# Mutating a minibinder against a DNA binding HTH domain-containing protein

The target was a DNA binding HTH domain-containing protein from Nitrospirota.

Target sequence: MEKEKSKLMNALEAFEKDFIISTMQTQGWSRKKTALDLGIPISTLKYKMKKLGIYESVPKRRTVKPKVL

Starting minibinder sequence: SEEDEEEVQKEIARITRKLYRKGLEILKSAEPGKSLKAVEEAFQRLIREIEEEDVENEKAKKVKRAKIRALKRGFKRFVKVLREELEEEEKEKE

Co-folded model of the target and the binder:
Amino acid sequence: MEKEKSKLMNALEAFEKDFIISTMQTQGWSRKKTALDLGIPISTLKYKMKKLGIYESVPKRRTVKPKVL
Amino acid sequence: SEEDEEEVQKEIARITRKLYRKGLEILKSAEPGKSLKAVEEAFQRLIREIEEEDVENEKAKKVKRAKIRALKRGFKRFVKVLREELEEEEKEKE
């Protein structure tokens, strides 16, 4: 894989990163469930997460109360 | 039941996989010289196709909505970069 990263390649990686993060969030940050959702092996997901700089983080709040007002 | 939950997860996975694969396919096919309009039209067609699919389970509906939002955000960023590069190429020809 040649390393000439264009701005378009960066934007494509940002798209993939955002989509993987969104899927992780909906699956409670379970790598197994996320890989199943994406249709890729868990080892591939781990590789993509490292490559894209996705680190597992605990959501600040798991349950958000409805807004007041 | 366990079977009902598994059916919901399969539906979520099917929607997620379609958006992931087709979204990437559209973006990867956006090479130099490809019409920006064609890329935008392909994206809008994908969104419309997914929004028209029936999804009965409320959890799956929420996940579908979240995935569509993520897809739209990433696509918008990509299109902005593509537009900027096409404009840069036009300047270099002068």

All structures and binding effects described here were predicted by computation, and none was measured in an experiment.

## p.Leu27Ala

Binder Leu27, in helix 1, rested against target Leu12 and Phe15. With alanine there, the design ranked lower than its parent, the best design so far, and was dropped. Ala27 only grazed Leu12. New contacts appeared elsewhere, including a salt bridge from binder Glu88 to target Lys7, but apparently did not repay the lost hydrophobic packing.

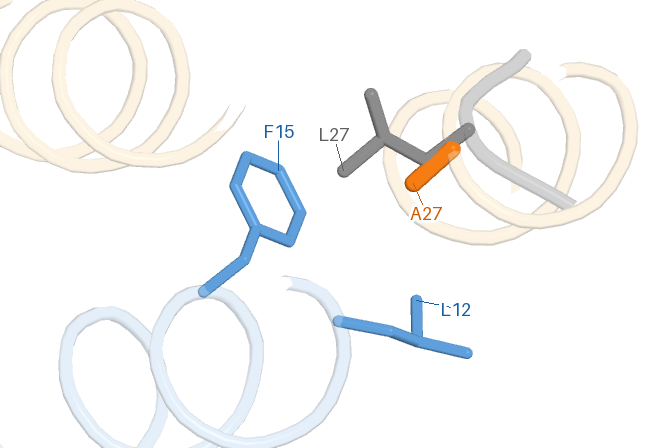
Here p.Leu27Ala is shown beside target Leu12 and Phe15, with the old side chain gray, the new one orange and target residues blue. Here and below, any dashes link polar atoms that lie close in one sampled model; some don't hold up in repeat predictions, and the text doesn't count them.

## p.Tyr20His

Binder Tyr20, in helix 1, hydrogen-bonded to target Glu16 and packed against Glu16, Phe19 and Leu38. The predicted effect of histidine was strongly negative, and the parent stayed. No reliable pose emerged. The smaller, more polar ring probably could not both cover the hydrophobic residues and reach the glutamate.

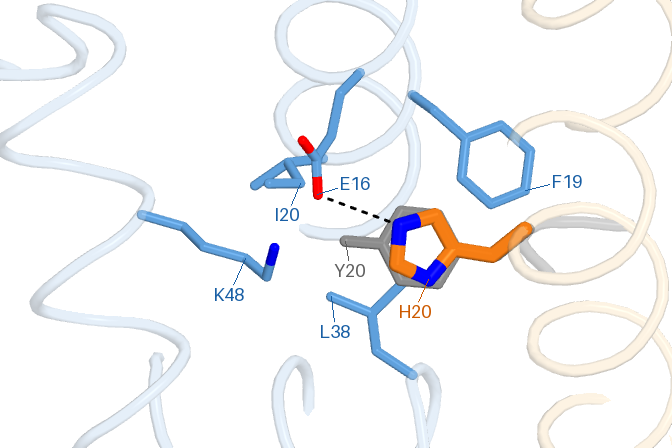
The p.Tyr20His site appears with target Glu16, Phe19, Ile20, Leu38 and Lys48.

## p.Ala66His and p.Leu71Gln

Both mutations lay in binder helix 3, where Ala66 had no consistent target contact and Leu71 touched target Phe15. The pair ranked higher and became the parent.

His66 made no consistent contact either, while Gln71 lay against both target Phe15 and Phe19, and binder Glu85 gained packing on target Lys7. Glutamine can lay its methylenes against aromatic rings while leaving its amide exposed to water. That may have helped, but neither mutation was tested alone.

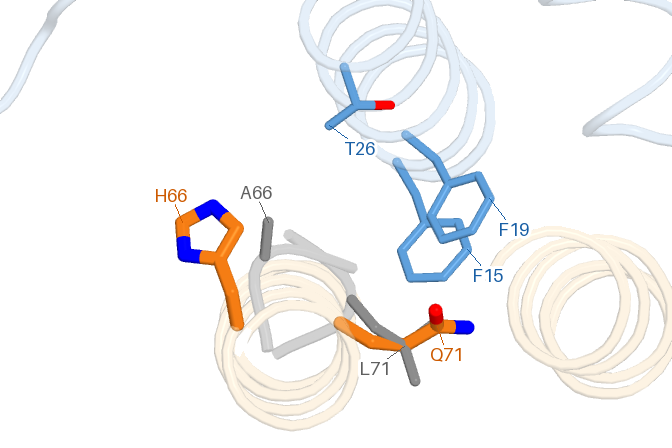
This view shows p.Ala66His and p.Leu71Gln with target Phe15, Phe19 and Thr26.

## p.Arg77Ile

In this parent, Arg77 of binder helix 3 only brushed target Ala14 and Asp18. The isoleucine design ranked far lower and was discarded. It could not be placed on the target with confidence. Such light contacts hardly explained the size of the loss, although a positive charge near Asp18 may have mattered, and β-branched isoleucine suits a helix less well than arginine.

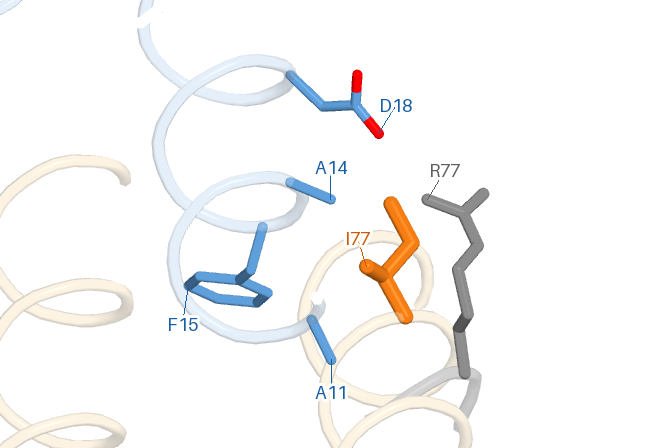
The p.Arg77Ile variant is laid onto the parent's pose near target Ala11, Ala14, Phe15 and Asp18.

## p.Ile12Val and p.Gln71Arg

Binder Ile12, in helix 1, made marginal contact with target Asp37, while Gln71, in helix 3, covered target Phe15 and Phe19. Together, valine and arginine had a large negative predicted effect, and neither was kept. The pose became uncertain. A long, charged side chain may have fitted poorly by the phenylalanines, or valine may have loosened the binder's own packing; the two could not be separated.

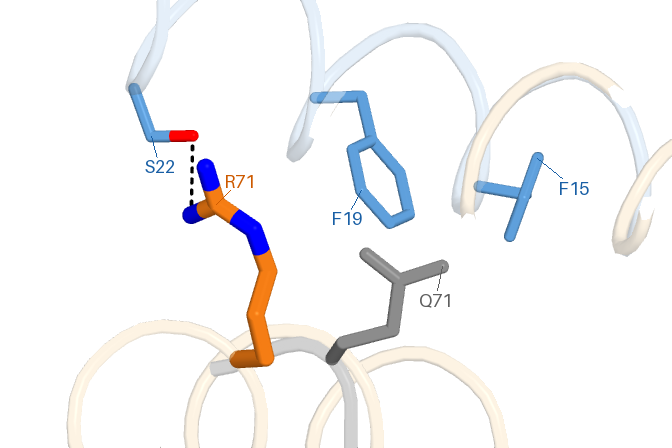
The close-up shows p.Gln71Arg with target Phe15, Phe19 and Ser22.

## p.Arg17Tyr

From binder helix 1, Arg17 hydrogen-bonded to the backbone of target Leu36 and lay across Leu38 and Gly39. Tyrosine ranked much lower, leaving the parent in place. No dependable complex was predicted. Arginine can bend to offer hydrogen bonds to exposed carbonyls at the end of a helix, a job that a rigid ring probably could not do.

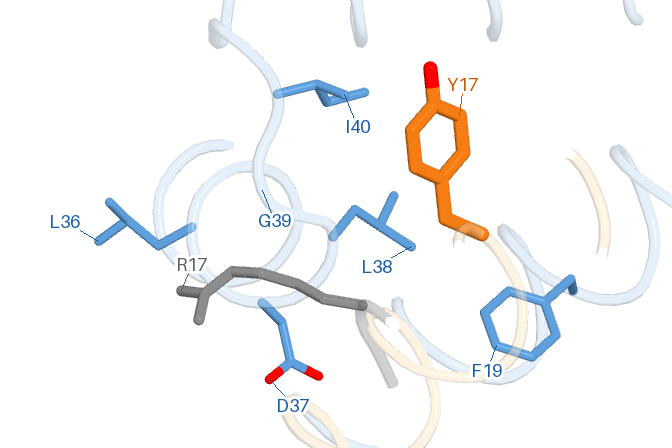
The p.Arg17Tyr variant is overlaid on the parent's pose beside target Phe19 and the stretch from Leu36 to Ile40.

## p.Leu27Ala alongside His66 and Gln71

Binder Leu27 still touched target Leu12 and Phe15 from helix 1 when it was shortened again, now in a parent carrying His66 and Gln71. The predicted effect was positive, and this design became the parent.

Ala27 contacted target Phe15, and so did binder Phe75. Perhaps the changes in helix 3 had allowed the binder to settle differently around that ring, making a small side chain useful. The same mutation had given opposite results in two backgrounds, so the earlier result had been no general verdict on alanine.

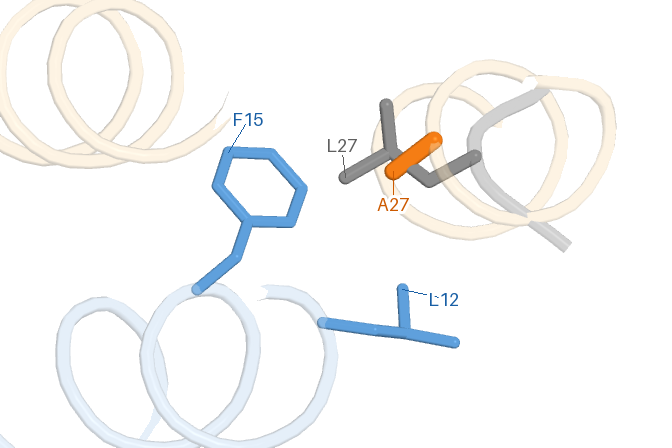
Target Leu12 and Phe15 are drawn around p.Leu27Ala.

## p.Gln71Phe and p.Phe75Arg

In binder helix 3, Gln71 touched target Phe15 and Phe19, and Phe75 touched Phe15. The double mutant ranked lower and was set aside. Phe71 kept both contacts and binder Phe43 reached target Phe15, but Arg75 scarcely met that ring. Trading aromatic packing for a charge at position 75 was a plausible cause, though Phe71 could also have contributed.

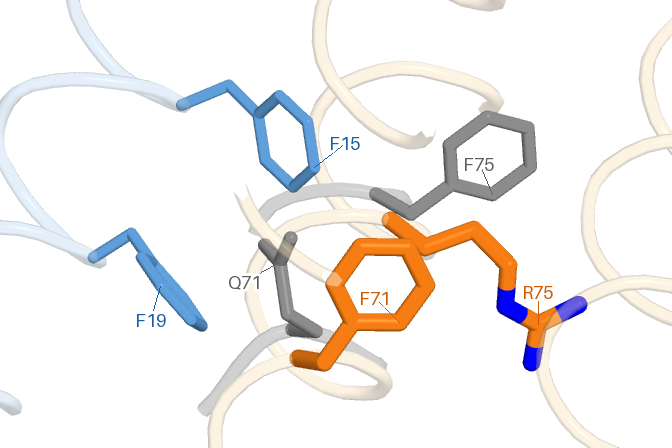
Both p.Gln71Phe and p.Phe75Arg appear with target Phe15 and Phe19.

## p.Leu24Ile and p.Lys67Ile

Binder Leu24, in helix 1, packed against target Phe15 and Glu16. Lys67, in helix 3, hydrogen-bonded to target Thr23 and formed a salt bridge with Asp37. Putting isoleucine at both sites had a strongly negative predicted effect, so the parent was retained.

Ile24 kept the old partners, but Ile67 held no lasting contact. Binder Thr16, Gln71 and Val81 also lost contact with target Leu38, Phe15 and Lys7, respectively. Branching close to the backbone may have disturbed how the helices sat, although neither mutation could be singled out.

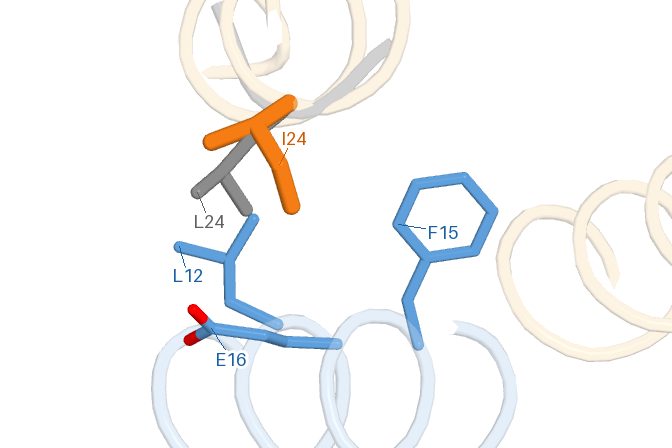
This view shows p.Leu24Ile with target Leu12, Phe15 and Glu16.

## p.Tyr20Gln and p.Val63Thr

Binder Tyr20, in helix 1, still bridged target Glu16, Phe19 and Leu38, whereas Val63, in helix 3, had no regular partner. The design with glutamine and threonine ranked far below the parent and went no further. It lacked a trustworthy pose. The earlier histidine result made the loss of tyrosine's broad ring and hydroxyl the likelier cause, without clearing Thr63.

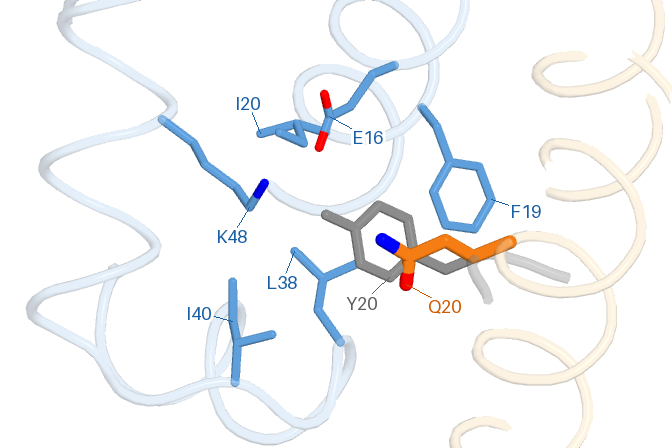
The p.Tyr20Gln site is shown among target Glu16, Phe19, Ile20, Leu38, Ile40 and Lys48.

## p.Phe78Ser

Phe78, in binder helix 3, sat against target Leu8, Ala11 and Leu12. For serine the predicted effect was large and negative, and phenylalanine stayed. The binder no longer had a well-defined placement. A small polar side chain presumably left this hydrophobic patch uncovered, removing an anchor from one end of the interface.

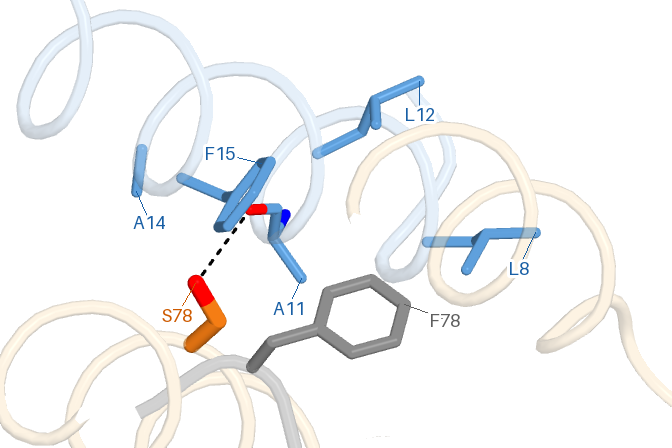
Target Leu8, Ala11, Leu12, Ala14 and Phe15 surround p.Phe78Ser.

## p.Lys67Leu

Binder Lys67, in helix 3, with its hydrogen bond to target Thr23 and salt bridge to Asp37, was now mutated alone. Leucine ranked higher and was carried forward.

Leu67 packed against target Phe19 and Ser22, while binder Thr16 traded target Leu38 for Thr23. Exposed polar pairs compete with water, so covering Phe19 may have been worth more than lysine's bonds. Isoleucine had made no such contact, suggesting that shape mattered as well as hydrophobicity, though that design had also carried Ile24.

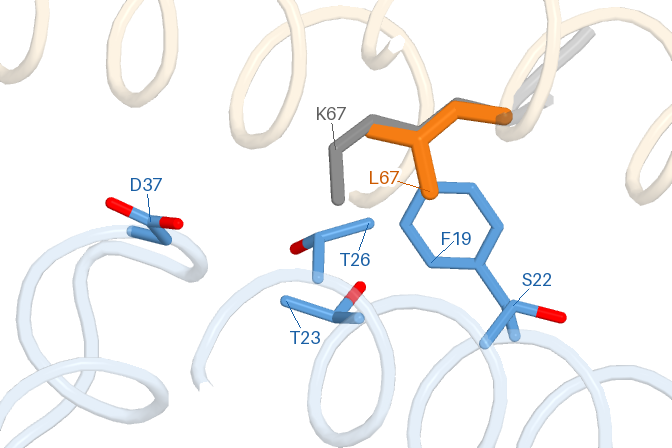
The close-up shows p.Lys67Leu with target Phe19, Ser22, Thr23, Thr26 and Asp37.

## p.Leu19Phe

Binder Leu19, in helix 1, touched the target's Phe19. Enlarging it to phenylalanine sent the design far lower in the ranking, and it was dropped. The new ring still met target Phe19, but binder Leu82 lost target Leu8. Extra bulk may have shifted the binder's helices, though the contacts accounted poorly for so large an effect.

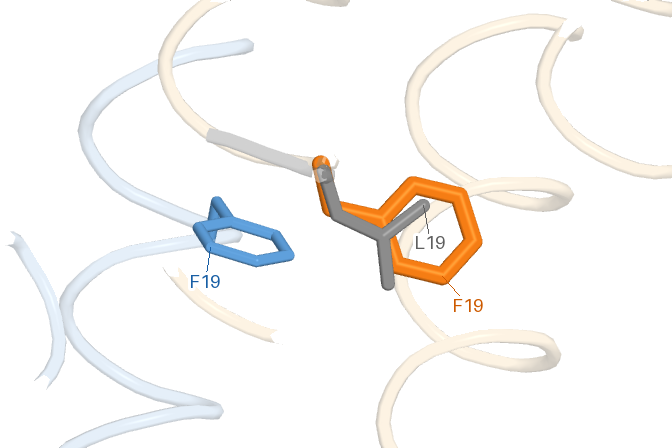
Binder mutation p.Leu19Phe appears next to target Phe19.

## p.Gln9Glu

Gln9, early in binder helix 1, hydrogen-bonded to target Gln27. With glutamate the predicted effect was roughly neutral, and the parent was kept. Glu9 lost that bond and brought a negative charge close to target Asp37. Water probably softened both changes at this edge of the interface.

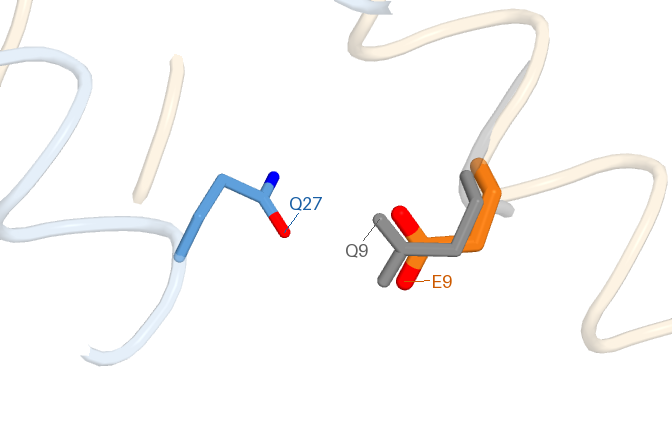
The p.Gln9Glu site is drawn with target Gln27.

## p.Phe43Met

Binder Phe43, in helix 2, had no persistent target contact in this parent. Methionine ranked about level with it and was not adopted. Met43 also stayed clear of the target, and binder Ala27 lost its contact with target Phe15 at no evident cost. One large hydrophobic residue apparently substituted for another here.

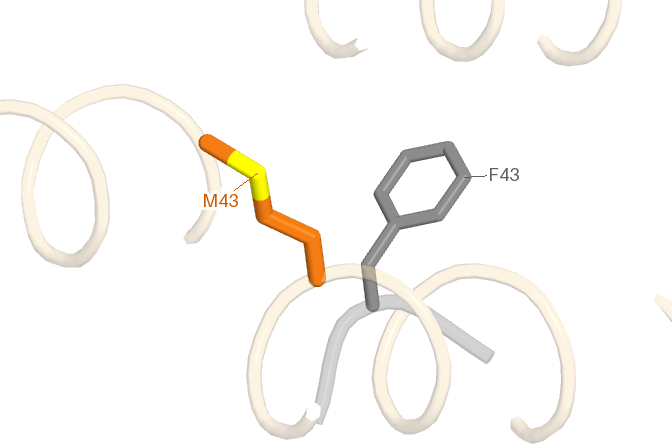
The p.Phe43Met site is shown with no target residue close enough to draw.

## p.Thr16Ala

Binder Thr16, in helix 1, contacted target Phe19, Thr23 and Asp37. Alanine left the ranking essentially unchanged, so threonine remained. Ala16 touched only Asp37, binder Tyr20 gained target Ile20, and a hydrogen bond present in the parent between binder His66 and target Gln25 disappeared. The new packing and alanine's preference for helices may have offset the losses.

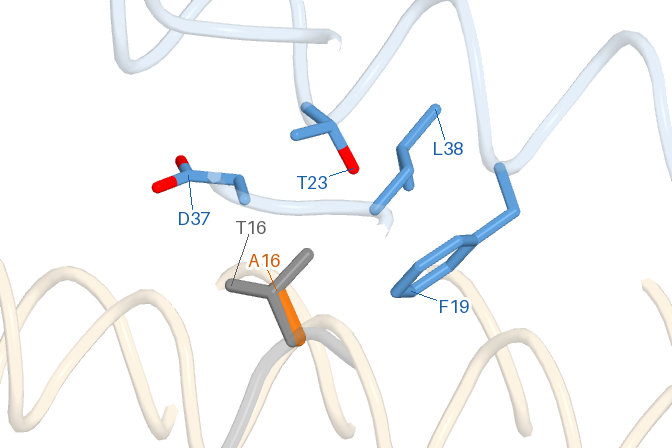
Target Phe19, Thr23, Asp37 and Leu38 are drawn around p.Thr16Ala.

## p.Glu85Asp

Glu85, late in binder helix 3, lay against target Lys7. Shortening it to aspartate had little predicted effect, and the parent stood. Asp85 kept the packing and added a salt bridge to Lys7, while binder Val81 lost target Lys7 and Ala11. The gain and losses may have cancelled.

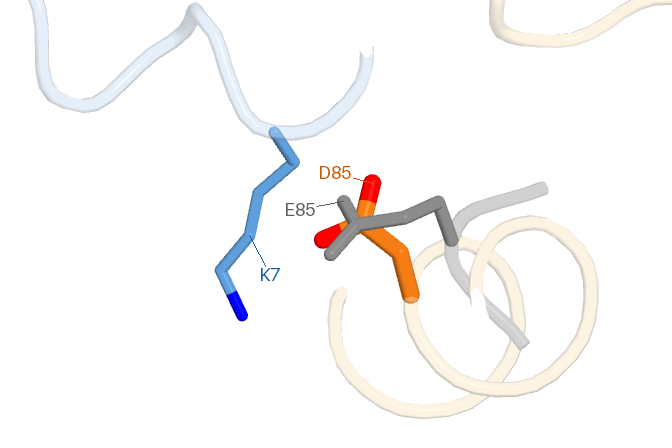
For p.Glu85Asp, the old binder is laid onto the new pose beside target Lys7.

## p.Glu88Asn

Binder Glu88, farther along helix 3, only skimmed target Lys7. The asparagine design ranked about the same and was not taken forward. Asn88 had no stable contact, suggesting that this peripheral charge had contributed little.

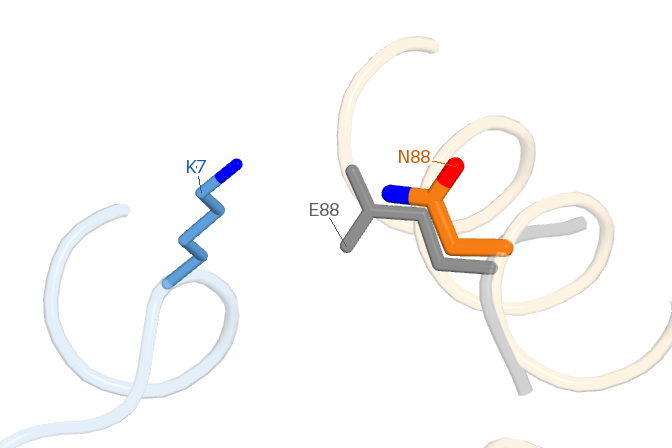
This view shows p.Glu88Asn with target Lys7.

## p.Leu67Phe

Binder Leu67, in helix 3, nestled against target Phe19 and Ser22. The predicted effect of phenylalanine was strongly negative, and leucine was retained. Phe67 touched only Phe19, binder Val63 lost target Thr26, and binder His66 lost its hydrogen bond to target Gln25. The larger ring probably pushed this part of the helix away from a surface that leucine had fitted.

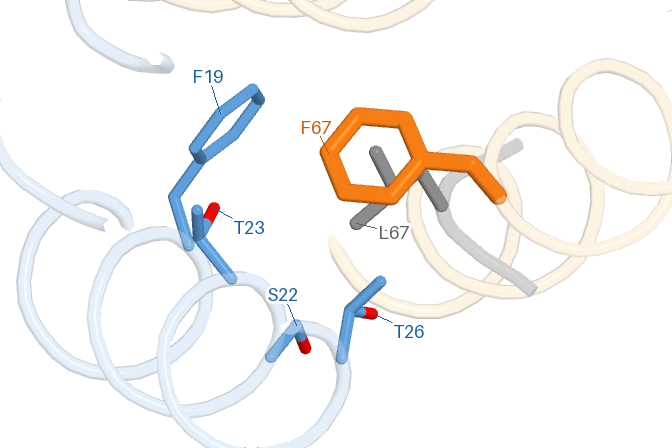
The p.Leu67Phe site appears with target Phe19, Ser22, Thr23 and Thr26.

## The resulting design

The best design overall carried p.Leu27Ala, p.Ala66His, p.Lys67Leu and p.Leu71Gln. It ranked far higher than the start, with a confidently predicted interface.

Final sequence: SEEDEEEVQKEIARITRKLYRKGLEIAKSAEPGKSLKAVEEAFQRLIREIEEEDVENEKAKKVKRHLIRAQKRGFKRFVKVLREELEEEEKEKE

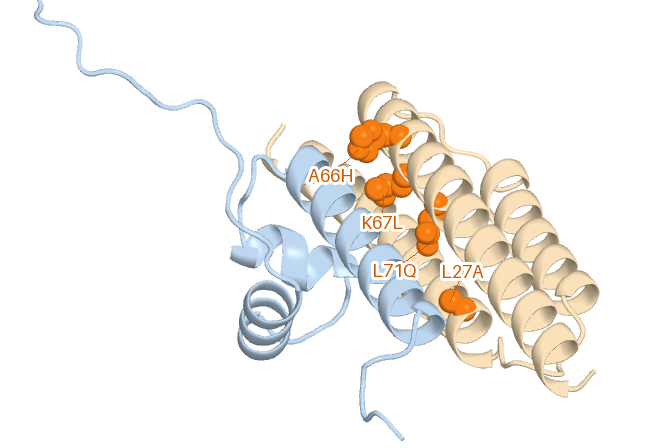
The whole final complex is shown with the target pale blue, the binder pale orange and side chains that differ from the start as orange spheres.

## What the predictions favored

The predictions favored binder helices 1 and 3 covering the target's hydrophobic stripe of Leu8, Ala11, Leu12, Phe15 and Phe19. On the binder, this called for a large hydrophobic side chain like Phe78, tyrosine at position 20 to combine packing with a hydrogen bond to target Glu16, and leucine at positions 19 and 67 against target Phe19. Binder Leu24, Gln71 and Phe75 enclosed target Phe15, though their roles were never isolated. Alanine was preferred at binder position 27 only once His66 and Gln71 were present.

Around that center, the predictions favored keeping binder Arg17 against the backbone of target Leu36, and binder Arg77, which formed a salt bridge with target Asp18 in the final model. In that model, binder His66 also hydrogen-bonded to target Gln25 and the Ser22 backbone. Binder positions 9, 16, 43, 85 and 88 tolerated the substitutions tried.

The predictions argued against smaller polar residues at binder positions 20 and 78, phenylalanine at 19 or 67, and replacing the arginines with tyrosine at 17 or isoleucine at 77. Less certainly, because they came in paired mutations, they also disfavored arginine at 71 or 75 and isoleucine at 24 or 67. Near target Phe19, the preference was for side chains that fitted the available space, and extra hydrophobic bulk was predicted to weaken binding.